# Antibody mutants against a BsuPI domain protein

The target is an intracellular proteinase inhibitor BsuPI domain-containing protein from unclassified Gemmatimonadota.

Target sequence: MAIRLPVLLLLAAFMTDTACSHRRRPASLSEPPADVTLQVTNHNFLDVTVFVLYDGQRMRMGLATGSSTQSFTIPGRLVAQSHDIMLLGDPIGSSERVRTQLFTVHPGQRIEWTLETDLRQSSVGVY

Starting Fv, numbered sequentially along each chain: VH: EVQLVESGAEVKKPGSSVKVSCKASGYTFSKYVIHWVRQAPGQGLEWMGGITTNLDKTYYAQKFQGRVTITADESTSTAYMELSSLRSEDTAVYYCARTEVTGNKAFDVWGQGTTVTVSS VL: QSALTQPASVSGSLGQSVTISCTGTSSDIGGFGFVSWYQQHPGKAPNLMIYESNRASGVSNRFSGSKSGNTASLTISGLQAEDEADYYCSSYSDGNQYVFGGGTKLTVL

Backbone model:
Amino acid sequence: MAIRLPVLLLLAAFMTDTACSHRRRPASLSEPPADVTLQVTNHNFLDVTVFVLYDGQRMRMGLATGSSTQSFTIPGRLVAQSHDIMLLGDPIGSSERVRTQLFTVHPGQRIEWTLETDLRQSSVGVY
Amino acid sequence: EVQLVESGAEVKKPGSSVKVSCKASGYTFSKYVIHWVRQAPGQGLEWMGGITTNLDKTYYAQKFQGRVTITADESTSTAYMELSSLRSEDTAVYYCARTEVTGNKAFDVWGQGTTVTVSS
Amino acid sequence: QSALTQPASVSGSLGQSVTISCTGTSSDIGGFGFVSWYQQHPGKAPNLMIYESNRASGVSNRFSGSKSGNTASLTISGLQAEDEADYYCSSYSDGNQYVFGGGTKLTVL
Repeated sequence: MAIRLPVLLLLAAFMTDTACSHRRRPASLSEPPADVTLQVTNHNFLDVTVFVLYDGQRMRMGLATGSSTQSFTIPGRLVAQSHDIMLLGDPIGSSERVRTQLFTVHPGQRIEWTLETDLRQSSVGVY
Repeated sequence: EVQLVESGAEVKKPGSSVKVSCKASGYTFSKYVIHWVRQAPGQGLEWMGGITTNLDKTYYAQKFQGRVTITADESTSTAYMELSSLRSEDTAVYYCARTEVTGNKAFDVWGQGTTVTVSS
Repeated sequence: QSALTQPASVSGSLGQSVTISCTGTSSDIGGFGFVSWYQQHPGKAPNLMIYESNRASGVSNRFSGSKSGNTASLTISGLQAEDEADYYCSSYSDGNQYVFGGGTKLTVL
């Protein structure tokens, strides 16, 4: 855990060997959080609308066409603020939705979500 | 055959702790979340929390945060629930049950239940 | 406290139909809520009957589930004596919490 100290305050007569002892969260203030790649492999025949749920809100990612692999980008700032998300799939032509448990994702990670013909057998991984 | 088998009944004094086990068999342990649901005599079902090794994630109901600890050992396909600082109102049947990590969120398989009696 | 409201009891005669309601918020039921229904006979673990609008494996087609707005419904047609039990709804939503309704005791007359 880094500690920030203004240089001018140290000049004001509080010089100690420990003045430079702590580096506070330095990098996150100067760099945007890396985006998260969501790869959906849809083995189902139905097209599936993909959503990311976070903090009680829903973001539509797009359509994962039946029998295809589709990639989506989750903004890194979204997961930097709220690390826990849920994935929701809404098949077109069916009322049976598929969803994950709430799980943790950090900026720069990759999510692989495989939708099976039997949606109950679907799987998710974070890399 | 998919099964969840729980440890035996417990009688405990107020202020102590209890640890109940739930051994899973017949399926891939990491594809499911193991949950704990309790039922006091004559009362309804109450979700306490759950765990999955797939996502390295543990979930707690707000009511039990700080008193319940849920763990799992994937090598033995066993989940554990420990409830501390027991009171008489913790007397209940404690069930384990599973849901899918992704897909349907129904409790499709239940343990037989573990009766925990807290008496002074 | 239960976030889902069920009637405390319902009754119906053999061969008739009953409907048990489960009312919550839009986040619990109406929106992303995953709703399921459980039957519990005395001294037994709960048994999954309905998840969303689907019957669990082995469940009679006399049982059906639906939802409209913020209310989910379990309908049991052709009531039989064995249907006398407690029934619970449950939901899972974006709050990473499972909630149960307070339960409904079904009496078959």

All structures and binding outcomes here are computed, not measured.

## 1. VH T102G

Problem: VH Thr102, in CDR-H3, lies against target Thr100, Ser122 and Ser123 and hydrogen-bonds to Trp113. How does glycine compare?

Solution: The calculation disfavors it, so the starting design remains the incumbent. The mutant cannot be placed reliably, but glycine presumably forfeits both the packing and the hydrogen bond.

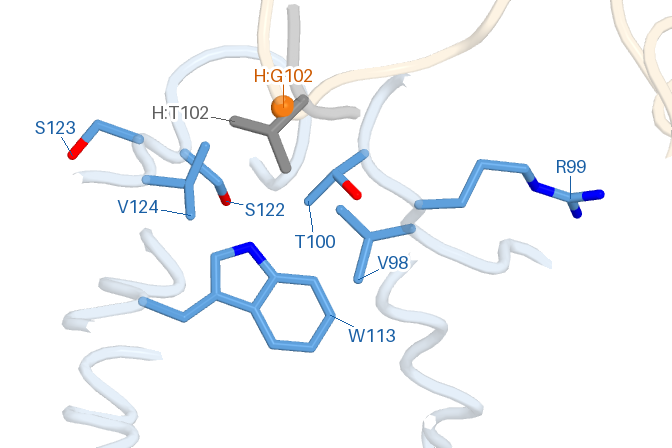
VH T102G overlaid on the earlier pose, with the old residue gray, the new orange, and target residues including Thr100, Trp113 and Ser122 blue. In every panel, a dashed line is a polar contact in that particular model; the text goes by what most predictions agree on, which may be fewer bonds.

## 2. VH E100R, VL N54Y

Problem: VH Glu100 (CDR-H3) forms a salt bridge with target Arg120, while VL Asn54 (CDR-L2) has no steady contact. What do arginine and tyrosine do?

Solution: This mutant is more likely to bind, by the model, and becomes the incumbent. VH Arg100 hydrogen-bonds to target Gln121 and the backbone from Arg120 to Ser122, while VL Tyr54 meets target Glu96. These gains may outweigh the lost salt bridge, though neither mutation is isolated.

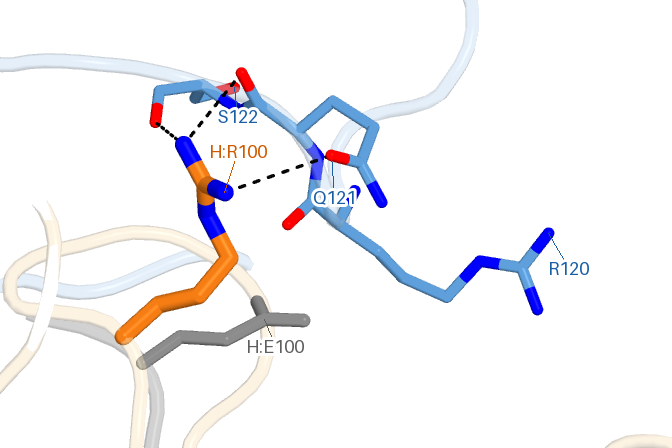
VH E100R with target Arg120, Gln121 and Ser122.

## 3. VH R100Y, VL F32W

Problem: VH Arg100 bonds to that target backbone, and VL Phe32 (CDR-L1) touches target Phe51, Arg58, Leu88 and Arg97. How do tyrosine and tryptophan fare?

Solution: The pair is strongly disfavored by the calculation and dropped. No trustworthy pose emerges, so lost hydrogen bonds and crowding are only guesses.

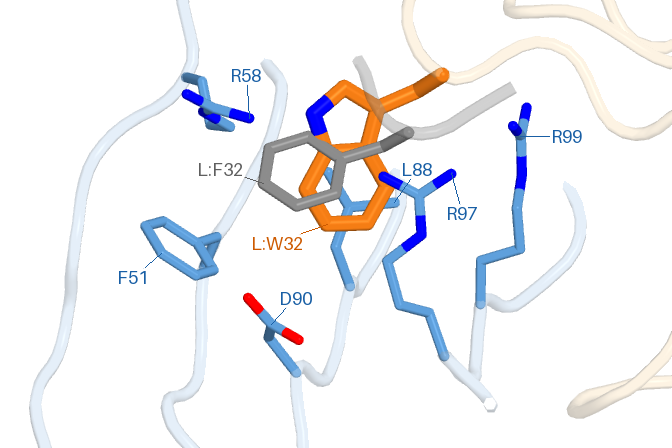
VL F32W with target Phe51, Arg58, Leu88 and Arg97.

## 4. VH K105N

Problem: VH Lys105 (CDR-H3) rests against target Arg99 and hydrogen-bonds to Gln101. What follows from a shorter, neutral asparagine?

Solution: The calculation strongly favors it, making this the incumbent. VH Asn105 only grazes those residues, while VL Gly33 and Phe34 gain contacts with target Arg97. Removing a positive charge beside target Arg99 probably relieves repulsion.

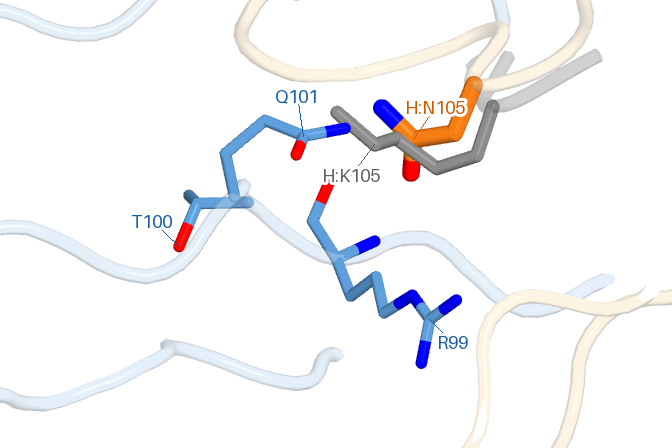
VH K105N with target Arg99, Thr100 and Gln101.

## 5. VH R100S, VL Y92N

Problem: VH Arg100 bonds to the target backbone around Gln121, and VL Tyr92 (CDR-L3) touches target Met86, Arg99 and Gln101. What if both shrink?

Solution: Binding is about as likely, by the model, and the incumbent stays. VH Ser100 makes little contact, but VL Asn92 hydrogen-bonds to target Arg99. A gain may offset a loss, or neither change may matter much.

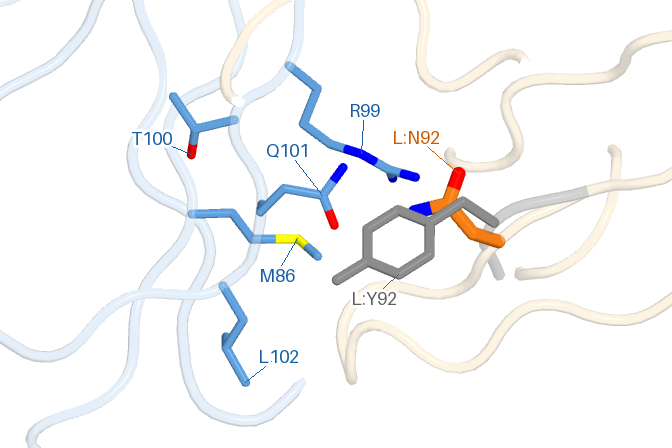
VL Y92N with target Met86, Arg99 and Gln101.

## 6. VL F32D, VL Y92L

Problem: VL Phe32 now leans on target Arg58, while VL Tyr92 meets target Met86, Arg99 and Gln101. How do aspartate and leucine compare?

Solution: Favored by the calculation, this mutant takes over as incumbent. VL Asp32 forms a salt bridge with target Arg58, and VL Leu92 sits against target Arg99. VL Asn96 gains hydrogen bonds to target Arg99 and Gln101. Charge pairing, extra room in CDR-L3, or both could be responsible.

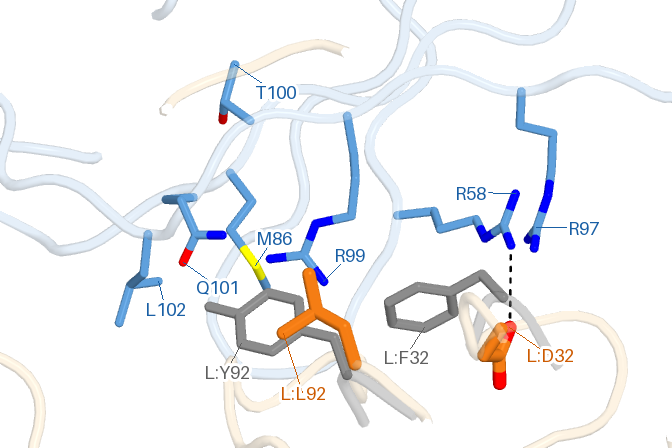
VL Y92L and F32D with target Arg58, Met86, Arg99 and Gln101.

## 7. VL N96I

Problem: VL Asn96 (CDR-L3) hydrogen-bonds to target Arg99, Gln101 and the Leu102 backbone. What happens with isoleucine?

Solution: The mutant is less likely to bind, by the model, and is set aside. VL Ile96 touches only target Leu102. Its hydrocarbon side chain cannot replace the amide's hydrogen bonds, which likely explains the decline.

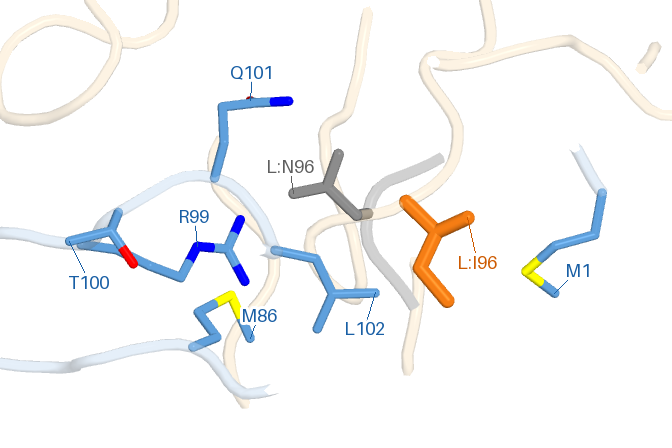
VL N96I with target Arg99, Gln101 and Leu102.

## 8. VL L92K, VL N96Q

Problem: VL Leu92 contacts target Arg99, and VL Asn96 bonds to target Arg99, Gln101 and Leu102. What do lysine and glutamine bring?

Solution: The calculation disfavors them, and the incumbent holds. VL Lys92 bonds to the target Thr100 backbone, while VL Gln96 keeps target Gln101 and Leu102 but loses Arg99. That loss, or added positive charge near the arginine, may be the cost.

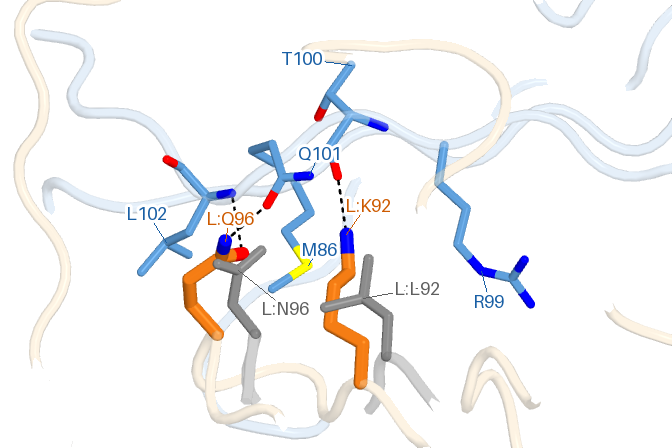
VL N96Q and L92K with target Arg99, Thr100, Gln101 and Leu102.

## 9. VH Y59I, VL D32S

Problem: VH Tyr59 (CDR-H2) touches target Leu102 and bonds to its backbone, and VL Asp32 pairs with target Arg58. How do isoleucine and serine fare?

Solution: The calculation has no clear preference, so nothing is carried forward. VH Ile59 still touches target Leu102, and the VL Ser32 backbone bonds to target Arg97. The lost hydrogen bond and salt bridge appear replaceable, perhaps helped by added packing from VH Lys57.

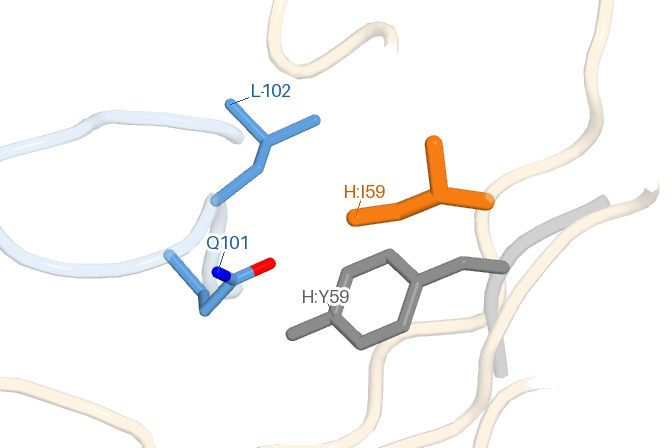
VH Y59I with target Gln101 and Leu102.

## 10. VL G31I, VL Y51F

Problem: VL Gly31 (CDR-L1) bonds through its backbone to target Arg97, and framework VL Tyr51 lies against target Arg120. What do isoleucine and phenylalanine change?

Solution: Predicted binding hardly moves, and the incumbent remains. Both contacts survive, plausibly because one uses only the backbone and the other needs no hydroxyl.

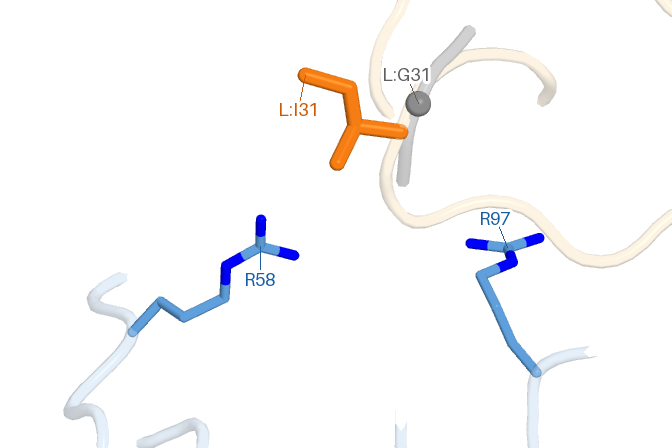
VL G31I with target Arg58 and Arg97.

## 11. VH N105L, VL E52D

Problem: VH Asn105 brushes target Arg99 and Gln101, while VL Glu52 (CDR-L2) forms a salt bridge with target Arg97. How do leucine and aspartate compare?

Solution: They are neither favored nor disfavored by the calculation, and are not kept. VH Leu105 lies along target Arg99, Thr100 and Gln101, and VL Asp52 preserves the bridge. This suggests that VH K105N helped by removing lysine more than by supplying asparagine.

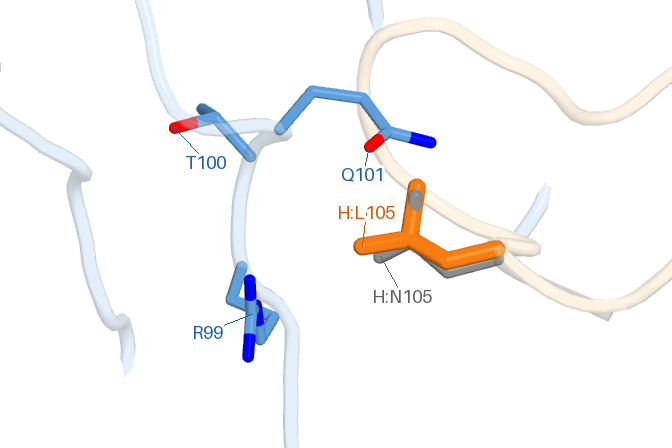
VH N105L with target Arg99, Thr100 and Gln101.

## 12. VH R100Y, VL Y54N

Problem: VH Arg100 bonds to the backbone of target Gln121 and Ser122, and VL Tyr54 touches target Glu96 and Arg120. What results with tyrosine and asparagine?

Solution: By the model, binding is less likely, so the incumbent stands. VH Tyr100 rests on target Arg120 without those backbone bonds, and VL Asn54 scarcely reaches the target. Either loss could contribute.

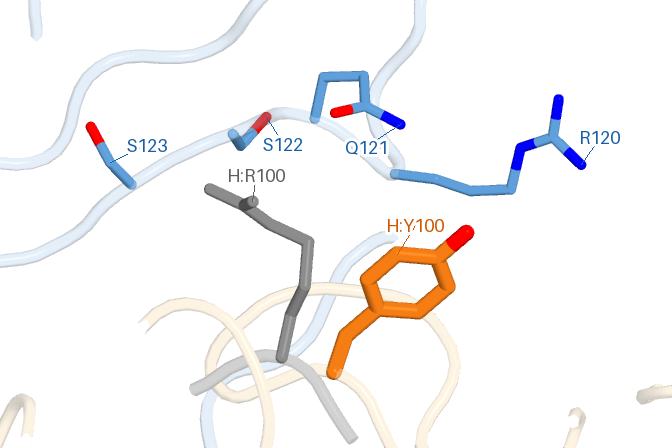
VH R100Y with target Arg120, Gln121 and Ser122.

## 13. VH T102V, VH G103M

Problem: VH Thr102 hydrogen-bonds to target Trp113, and both it and VH Gly103 bond to the target Arg99 backbone. What do valine and methionine do?

Solution: The mutant is far less likely to bind, by the model, and is discarded. VH Val102 still packs along target Ser122 to Val124 but loses both hydrogen bonds. VH Met103 keeps its backbone bond and adds contacts including target Val98 and Leu119. The missing hydroxyl or a loop displaced by methionine could be responsible.

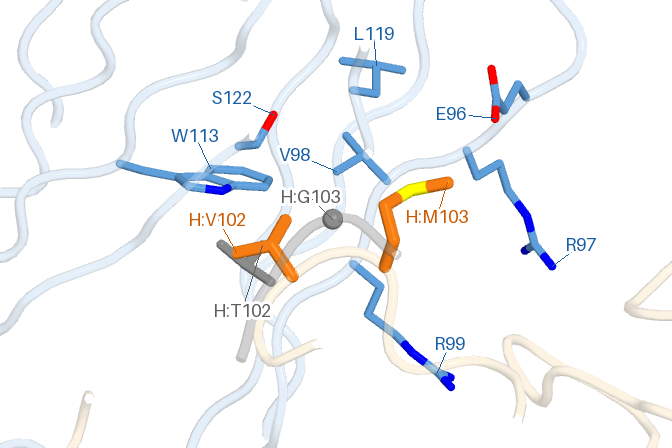
VH T102V and G103M with target Val98, Arg99, Trp113 and Leu119.

## 14. VL E52Q, VL S93D

Problem: VL Glu52 pairs with target Arg97, and the backbone of VL Ser93 (CDR-L3) bonds to target Arg99. What if the negative charge changes places?

Solution: The calculation rates this about level with the incumbent, which stays. VL Gln52 bonds to the target Arg97 backbone, and VL Asp93 retains serine's bond. VL Asp32 now forms a salt bridge with target Arg97, possibly compensating.

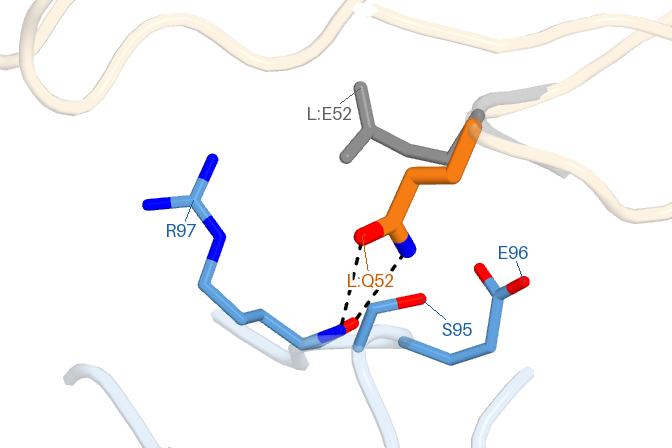
VL E52Q with target Ser95, Glu96 and Arg97.

## 15. VH K57D, VH Y59F

Problem: VH Lys57 (CDR-H2) forms a salt bridge with target Asp84 and bonds to Thr104. VH Tyr59 bonds to the target Leu102 backbone. How do aspartate and phenylalanine fare?

Solution: The calculation strongly disfavors them, leaving the incumbent in place. VH Asp57 makes only glancing contact, and VH Phe59 shifts onto target Gln101. Reversing the charge near target Asp84 is the likelier cause, since mutant 9 tolerates losing the tyrosine, though neither mutation is tested alone.

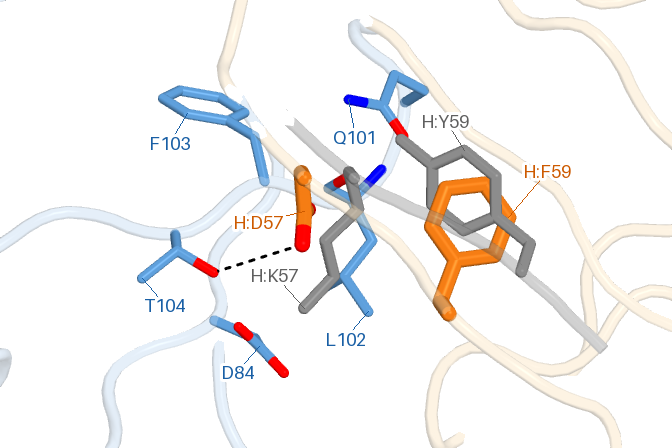
VH K57D and Y59F with target Asp84, Gln101, Leu102 and Thr104.

## 16. VL Y54D

Problem: VL Tyr54 lies against target Glu96 and Arg120. What does aspartate do here?

Solution: The mutant is about equally likely to bind, by the model, and is not adopted. VL Asp54 loses the packing and sits near the like charge of target Glu96. The contacts do not explain this tolerance.

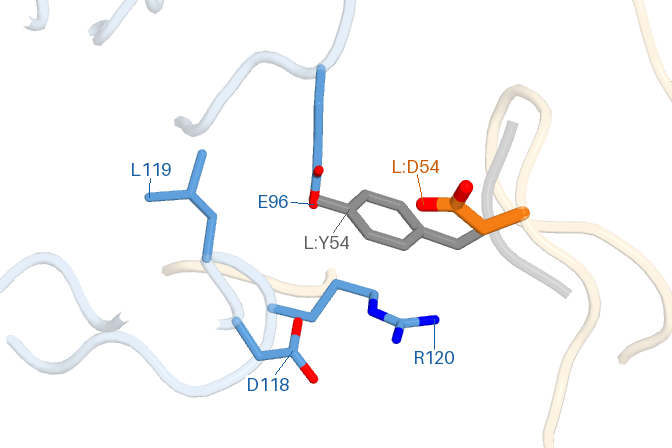
VL Y54D with target Glu96, Asp118 and Arg120.

## 17. VL N96W

Problem: VL Asn96 hydrogen-bonds to target Arg99, Gln101 and Leu102. How does tryptophan compare?

Solution: It is disfavored by the calculation and not kept. VL Trp96 covers target Met86, Gln101 and Leu102 but makes none of those bonds. Extra surface apparently cannot substitute for them.

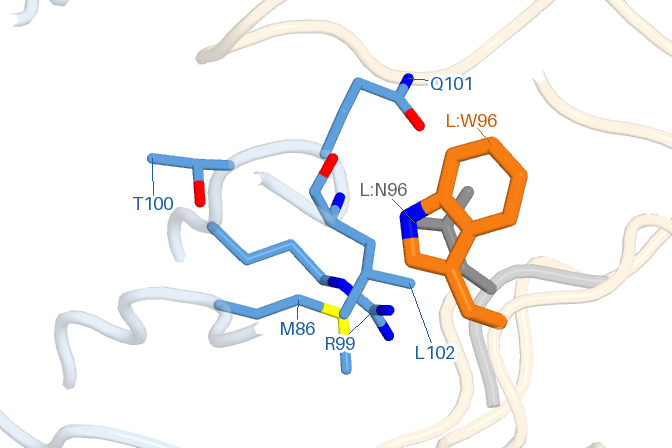
VL N96W with target Met86, Arg99, Gln101 and Leu102.

## What the target wants

The overall best is mutant 6, carrying VH E100R and K105N with VL F32D, N54Y and Y92L. It is far more likely to bind than the start, by the model, and its interface is confidently predicted.

Final sequence: VH: EVQLVESGAEVKKPGSSVKVSCKASGYTFSKYVIHWVRQAPGQGLEWMGGITTNLDKTYYAQKFQGRVTITADESTSTAYMELSSLRSEDTAVYYCARTRVTGNNAFDVWGQGTTVTVSS VL: QSALTQPASVSGSLGQSVTISCTGTSSDIGGDGFVSWYQQHPGKAPNLMIYESYRASGVSNRFSGSKSGNTASLTISGLQAEDEADYYCSSLSDGNQYVFGGGTKLTVL

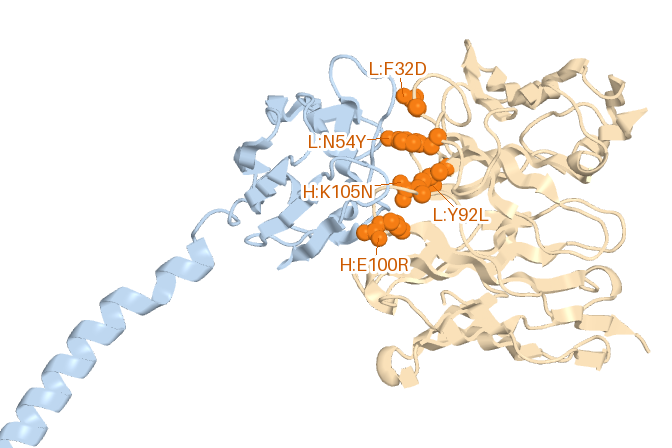
The final complex, with the target pale blue, the binder pale orange and side chains that differ from the start as orange spheres.

The predictions favor a binder that hydrogen-bonds along target Arg99 to Leu102. Single mutations give the firmest support: threonine at VH 102, reaching target Trp113; asparagine at VL 96 over a hydrophobic residue; and a neutral residue at VH 105 over lysine.

Paired mutations suggest keeping glycine at VH 103 and lysine at VH 57, opposite target Asp84. Arginine at VH 100, aspartate at VL 32 and leucine at VL 92 belong to favored pairs, although small polar replacements are tolerated in the combinations tried. VL 31, 51, 52, 54 and 93 appear permissive.

The predictions disfavor combinations containing tyrosine at VH 100, tryptophan at VL 32, methionine at VH 103, aspartate at VH 57, or lysine at VL 92 near target Arg99.